Student: What surface does this antibody Fv cover on its target, a toxin from Pseudomonadota?

The target sequence is: MGIGLAECAEAIREGRLLDQLESTNYPGQKIAVVEHNGYAFAVPYVENDEEIFLKTAFPSRKLTRKYLRN

The starting heavy and light chains are: VH: QVQLVQSGSELKKPGASVRISCKASGYTFTNYAINWVRQAPGQGLEWMGWIYTYTGKPTYAQAFTGRFVFSLDTSVNTAYLQINSLEAGDTAVYYCARGRFPSFWRLLYWGQGTLVTVSS VL: QSALTQPPSASGSPGQSVTISCTGTSSYDLEDSYVSWYQQHPGSAPKLIIYEASKRPSGVPDRFSGSKSGNTASLTVSGLQAEDEADYYCSSGGVNSPVVFGGGTKLTVL

Here is the predicted structure of the unmutated complex.
Amino acid sequence: MGIGLAECAEAIREGRLLDQLESTNYPGQKIAVVEHNGYAFAVPYVENDEEIFLKTAFPSRKLTRKYLRN
Amino acid sequence: QVQLVQSGSELKKPGASVRISCKASGYTFTNYAINWVRQAPGQGLEWMGWIYTYTGKPTYAQAFTGRFVFSLDTSVNTAYLQINSLEAGDTAVYYCARGRFPSFWRLLYWGQGTLVTVSS
Amino acid sequence: QSALTQPPSASGSPGQSVTISCTGTSSYDLEDSYVSWYQQHPGSAPKLIIYEASKRPSGVPDRFSGSKSGNTASLTVSGLQAEDEADYYCSSGGVNSPVVFGGGTKLTVL
Repeated sequence: MGIGLAECAEAIREGRLLDQLESTNYPGQKIAVVEHNGYAFAVPYVENDEEIFLKTAFPSRKLTRKYLRN
Repeated sequence: QVQLVQSGSELKKPGASVRISCKASGYTFTNYAINWVRQAPGQGLEWMGWIYTYTGKPTYAQAFTGRFVFSLDTSVNTAYLQINSLEAGDTAVYYCARGRFPSFWRLLYWGQGTLVTVSS
Repeated sequence: QSALTQPPSASGSPGQSVTISCTGTSSYDLEDSYVSWYQQHPGSAPKLIIYEASKRPSGVPDRFSGSKSGNTASLTVSGLQAEDEADYYCSSGGVNSPVVFGGGTKLTVL
């Protein structure tokens, strides 16, 4: 089940941010791990002092296991 | 342009309650969590917790899970800290600070502080 | 006591450099955490001067720098000026970690 970026932002505002990770592939980019409907989504983003820009959102079985199982 | 303006100082007796307001302007209030930070006279900063402004869901630091209540009135872009059953040890300056979405612990903007004095 | 350890005081003369340390304790490890530094003048609210160990918000002079190695973060103030006399607090937190402050360091400019 997919999620749109507006829904990701809403999920974060609702307190469903599970973690914040550094991107190993894109320096200066971070990854928000967001819970939605029992599944974890990776949400790459960039930020400056005033704003945050979400890039995309994709589901992750690895992150779901790590943050939502056990 | 971002401003957090707090209510004025309070002088209270032990056992009373106090409510501190923190009125936000210059941004979309529901996009950023509000943190509360305490500083007793001559002491350091102590994080009390934050409140998600979109939902009104509070998160309290362990030491503040009793007499301290975070709340909101989103119609006037205002966060509140209520302290019940005041004790002498509650004498402090209380700050509100805007968390940074999604890194709520990065406190870029602060209110001016509200002194609460608890004295018999 | 504070979850993060800072020296209670530091001093330097104008133009010198001063470094303030912030070390994690048994109750709070800094190795995998983001560290922020706040400056507070008497009677004023704290001001964020460093975040993510080494980044400066807009408007903070580049004579303020930060670093982190293992469980210790450092704030360095170079070219020391009279207005740098203030209290300095390190802070850490995360999604799954409580937000904590160090005990603070009073910086005196001689």

Tutor: It covers a helix running through target Ala9 to Glu14, the strands beside it, and the loop holding Asp49. Hydrophobic Ile12, Tyr45 and Ile52 lie under heavy CDR3, bordered by charged, mostly acidic residues. Numbering runs sequentially along each chain. The structures and every change in binding are computed predictions, unconfirmed by measurement.

Student: What happens with aspartate in place of heavy Asn31 and phenylalanine in place of heavy Tyr54?

Tutor: The pair is predicted to leave binding about the same. Asp31 adds a salt bridge to target Arg13. Phe54 still lies against target Glu10, Arg13 and Glu14, but lacks the hydroxyl that hydrogen-bonded to Glu10. Gain and loss may cancel, and neither mutation is kept.

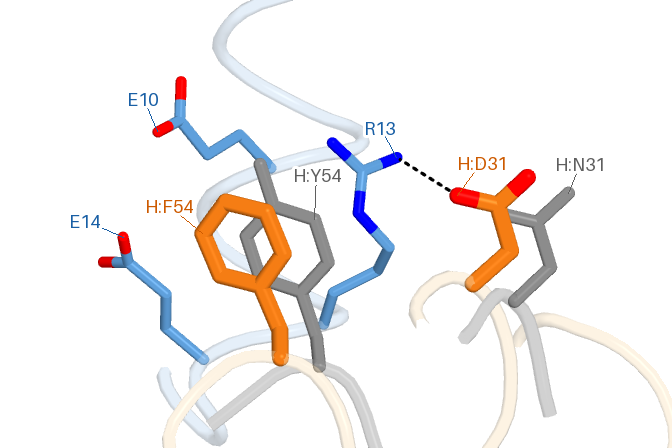
Heavy Asn31 to aspartate and Tyr54 to phenylalanine near target Glu10, Arg13 and Glu14, with old side chains gray, new ones orange and target residues blue. Each close-up shows one of several predicted models, with close polar atoms joined by dashes; the discussion ignores those that don't recur across predictions.

Student: And tryptophan in place of heavy Phe101?

Tutor: That is predicted to weaken binding greatly. Phe101 nestles among target Ala9, Ile12, Arg13 and Ile52. The variant cannot be placed reliably, so its contacts are unknown, but the larger ring plausibly does not fit. Phenylalanine stays.

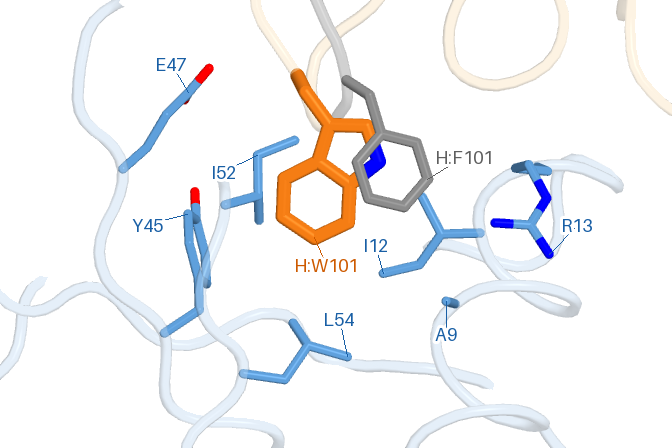
Heavy Phe101 to tryptophan, with target Ala9, Ile12, Arg13 and Ile52.

Student: How about glycine in place of heavy Ser103, with proline in place of light Tyr51?

Tutor: Together they are predicted to weaken binding, so both are dropped. Ser103 hydrogen-bonds to target Gln20, while framework Tyr51 only grazes target Asp49. The new arrangement is uncertain. Glycine could loosen the loop, or proline could distort the framework.

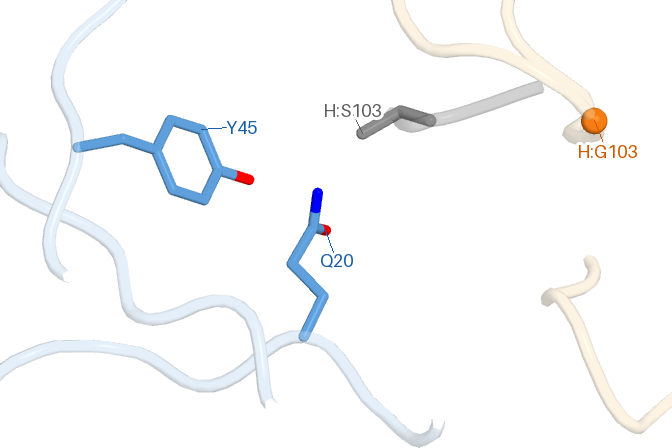
Heavy Ser103 to glycine, laid onto the earlier design's pose, with target Gln20 and Tyr45.

Student: What does methionine in place of light Tyr34 do?

Tutor: It is expected to weaken binding. The CDR1 tyrosine rests against target Glu22 and hydrogen-bonds to it. No dependable pose emerges for methionine, but it offers neither ring nor hydroxyl, which may explain the loss. Tyrosine remains.

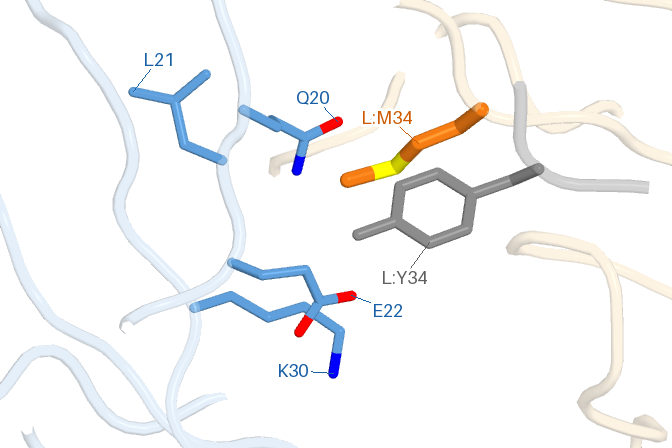
Light Tyr34 to methionine, with target Gln20, Glu22 and Lys30.

Student: Take aspartate in place of heavy Tyr52 and leucine in place of light Pro57.

Tutor: This step is predicted to weaken binding sharply and is discarded. Tyr52 covers target Gly15, and Pro57 just brushes target Asp49. Trading a ring for a charge near an acidic helix could be costly, but the pose is unresolved and either mutation may be responsible.

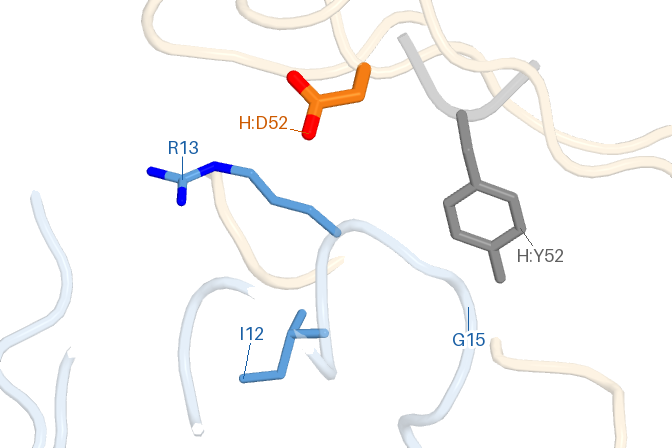
Heavy Tyr52 to aspartate, with target Ile12, Arg13 and Gly15.

Student: What about phenylalanine in place of both heavy Tyr52 and heavy Tyr54?

Tutor: The prediction is much weaker binding, so both tyrosines stay. The rings that meet target Gly15 and the helix survive, but both hydroxyls go, including the one bonded to target Glu10. Phe54 appears tolerable in the first step, which casts suspicion on position 52, though no variant isolates it and this pose is unreliable.

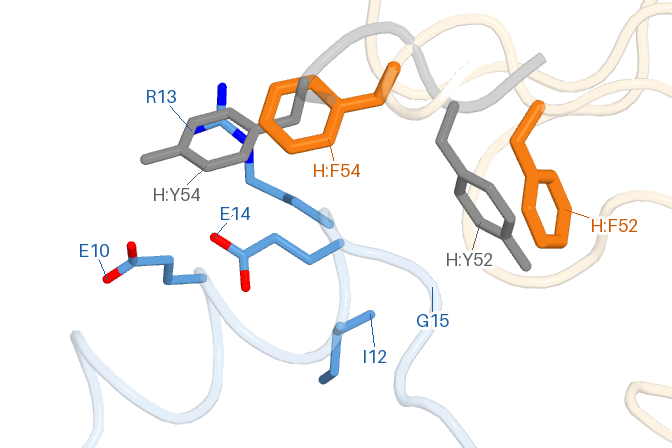
Heavy Tyr52 and Tyr54 to phenylalanine, with target Glu10, Arg13, Glu14 and Gly15.

Student: And isoleucine in place of heavy Pro102?

Tutor: It is predicted to strengthen binding, giving the best design so far. Proline touches target Ile12, Tyr45 and Ile52; isoleucine keeps these and also reaches Leu17, probably filling the hydrophobic patch better. Heavy Arg106 and light Glu52 also lose their close approaches to the like-charged target Lys30 and Glu47, respectively.

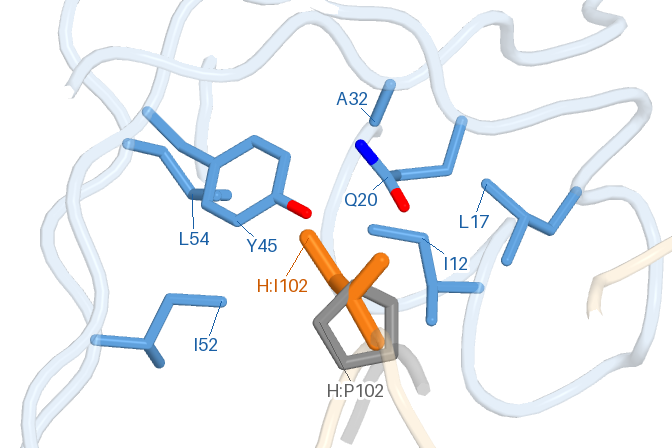
Heavy Pro102 to isoleucine, with target Ile12, Leu17, Tyr45 and Ile52.

Student: What follows from isoleucine in place of light Val95?

Tutor: This too is predicted to strengthen binding, and it is carried forward. The longer CDR3 side chain retains target Leu17 and Asp19 but loses Leu18, so local contacts do not explain the gain. Elsewhere, heavy Arg100, Phe101 and Ile102 form new hydrogen bonds with target Glu47, suggesting that the heavy loop seats better.

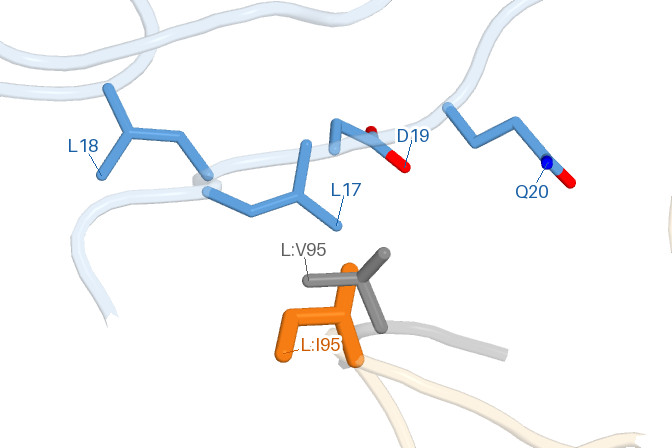
Light Val95 to isoleucine, with target Leu17, Leu18 and Asp19.

Student: How does proline in place of heavy Phe104 fare?

Tutor: It is predicted to weaken binding severely and is rejected. Phe104 now only skims target Leu17, and proline makes no lasting contact. However, heavy Arg100 rearranges around target Glu47, and heavy Asn31 loses a hydrogen bond to target Arg13. Proline's constrained backbone, or the missing ring, may reshape the loop.

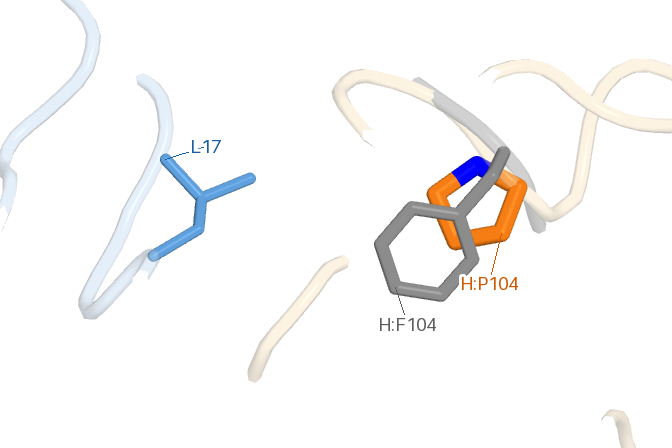
Heavy Phe104 to proline, with target Leu17.

Student: And lysine in place of heavy Arg100?

Tutor: Predicted binding hardly changes, so arginine stays. Lysine preserves the salt bridge to target Asp49 and contact with Glu47, but gives up hydrogen bonds to the backbone of Glu47 and Asn48. Those bonds seem dispensable.

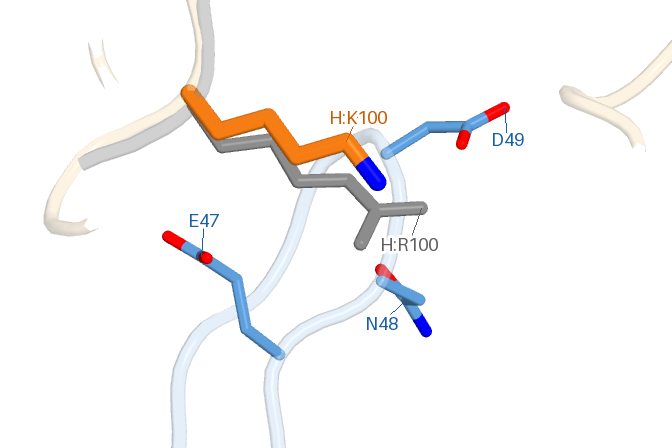
Heavy Arg100 to lysine, with target Glu47, Asn48 and Asp49.

Student: What about asparagine in place of heavy Tyr54?

Tutor: That is expected to weaken binding and is set aside. In the best design so far, the ring lies along target Glu10, Arg13 and Glu14. Asparagine hydrogen-bonds to Glu10 but no longer packs against it, and heavy Arg100 and Phe101 lose hydrogen bonds to target Glu47. Aromatic coverage appears to matter more than a polar bond here.

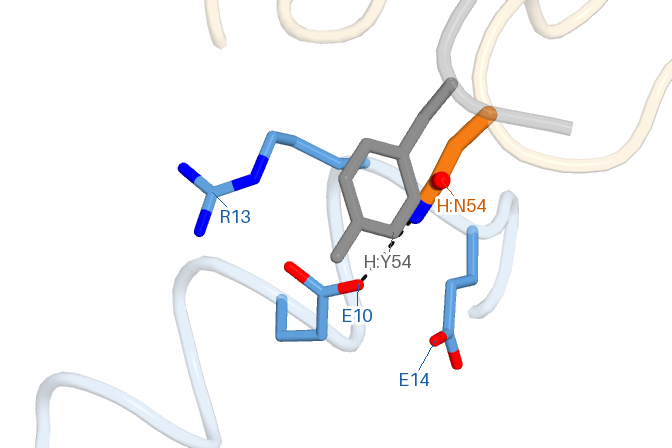
Heavy Tyr54 to asparagine, with target Glu10, Arg13 and Glu14.

Student: Consider aspartate in place of heavy Asn31, with phenylalanine in place of heavy Arg100.

Tutor: The combination is predicted to strengthen binding and becomes the best design so far. Asp31 turns a hydrogen bond with target Arg13 into a salt bridge. Phe100 surrenders arginine's polar bonds but still lies against target Glu47, Asn48 and Asp49. Light Pro57 now rests on Asp49, and light Ser58 gains hydrogen bonds to Asp49 and target Glu50. Neither mutation appears alone, so the credit cannot be divided.

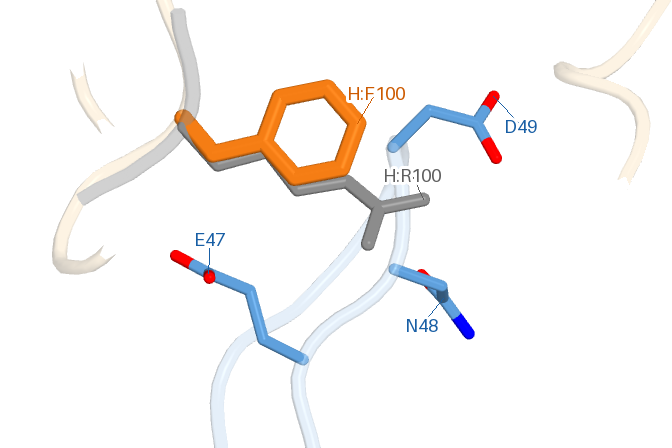
Heavy Arg100 to phenylalanine, with target Glu47, Asn48 and Asp49.

Student: What happens with alanine in place of heavy Ser103 and tyrosine in place of heavy Trp105?

Tutor: They are predicted to weaken binding and are not kept. Alanine loses serine's side-chain hydrogen bonds to target Gln20 and Glu47, retaining the backbone bond to Glu47. Tyrosine hydrogen-bonds to Gln20 but lacks tryptophan's packing against Gln20 and target Leu17.

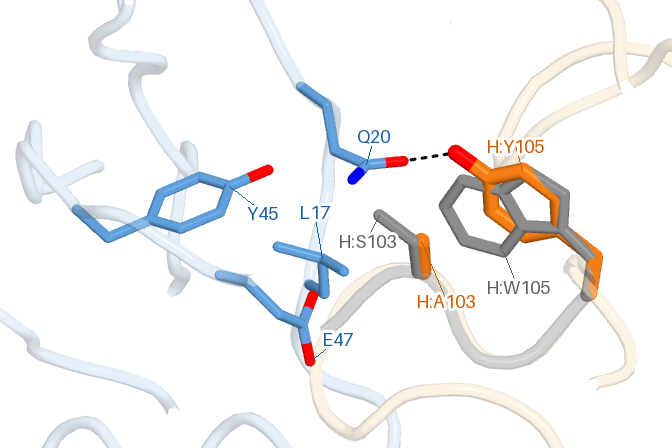
Heavy Ser103 to alanine and Trp105 to tyrosine, with target Leu17, Gln20 and Glu47.

Student: And alanine in place of heavy Ser103 alone?

Tutor: Binding is predicted to hold steady, and serine stays. The same side-chain bonds vanish while the backbone bond to target Glu47 persists. The hydroxyl thus seems expendable, and the previous loss probably comes from replacing heavy Trp105.

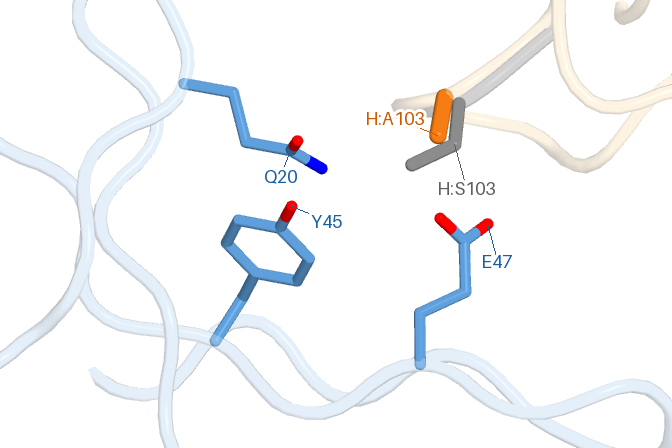
Heavy Ser103 to alanine, with target Gln20, Tyr45 and Glu47.

Student: What about aspartate in place of heavy Thr55?

Tutor: It is predicted to weaken binding, so threonine remains. Threonine sits against target Glu14, whereas aspartate hardly reaches it, plausibly because the negative charges repel.

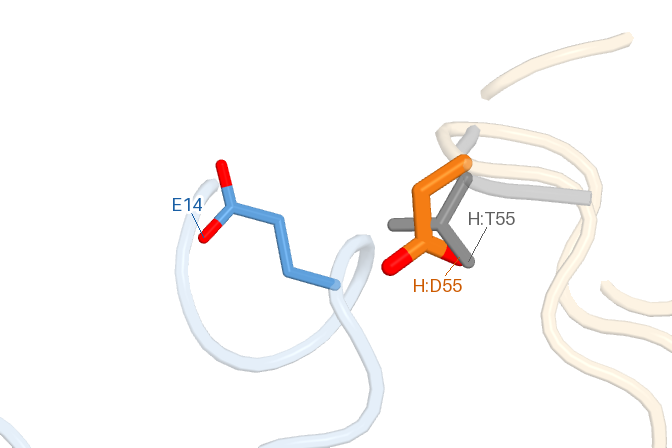
Heavy Thr55 to aspartate, with target Glu14.

Student: Which design is best overall?

Tutor: The one with heavy Asp31, Phe100 and Ile102 and light Ile95. It is predicted to bind far more strongly than the start, with a confidently modelled interface.

Its sequence is: VH: QVQLVQSGSELKKPGASVRISCKASGYTFTDYAINWVRQAPGQGLEWMGWIYTYTGKPTYAQAFTGRFVFSLDTSVNTAYLQINSLEAGDTAVYYCARGFFISFWRLLYWGQGTLVTVSS VL: QSALTQPPSASGSPGQSVTISCTGTSSYDLEDSYVSWYQQHPGSAPKLIIYEASKRPSGVPDRFSGSKSGNTASLTVSGLQAEDEADYYCSSGGINSPVVFGGGTKLTVL

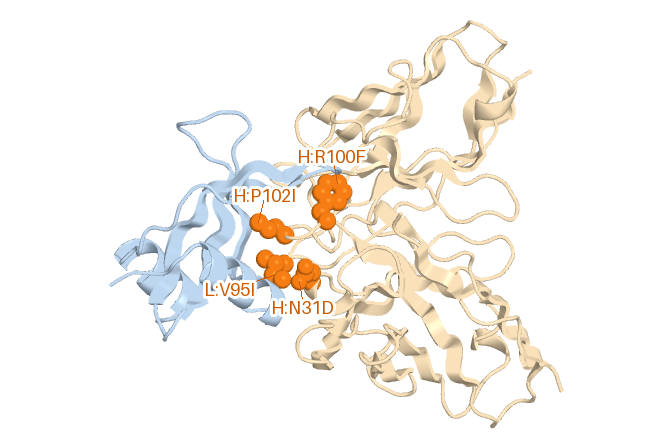
The final complex, with the target pale blue, the binder pale orange and side chains that differ from the start as orange spheres.

Student: So what does this target want from a binder?

Tutor: The predictions favor well-fitted hydrophobic side chains in heavy CDR3: phenylalanine at 101 against target Ala9, Ile12 and Arg13, isoleucine at 102 over Ile12, Leu17, Tyr45 and Ile52, and tryptophan at 105 over Leu17 and Gln20. That loop's backbone bonds to target Glu47, while heavy 103 accepts serine or alanine.

Around this core, they favor tyrosines at heavy 52 and 54 along the helix, tyrosine at light 34 against target Glu22, and isoleucine at light 95. Heavy Asp31, facing target Arg13, and heavy Phe100 are favored as a pair, so even the acidic loop does not demand a positive charge at 100.

They argue against a larger ring at heavy 101, proline at heavy 104, an acid at heavy 55 beside target Glu14, and giving up the rings at heavy 54 or light 34.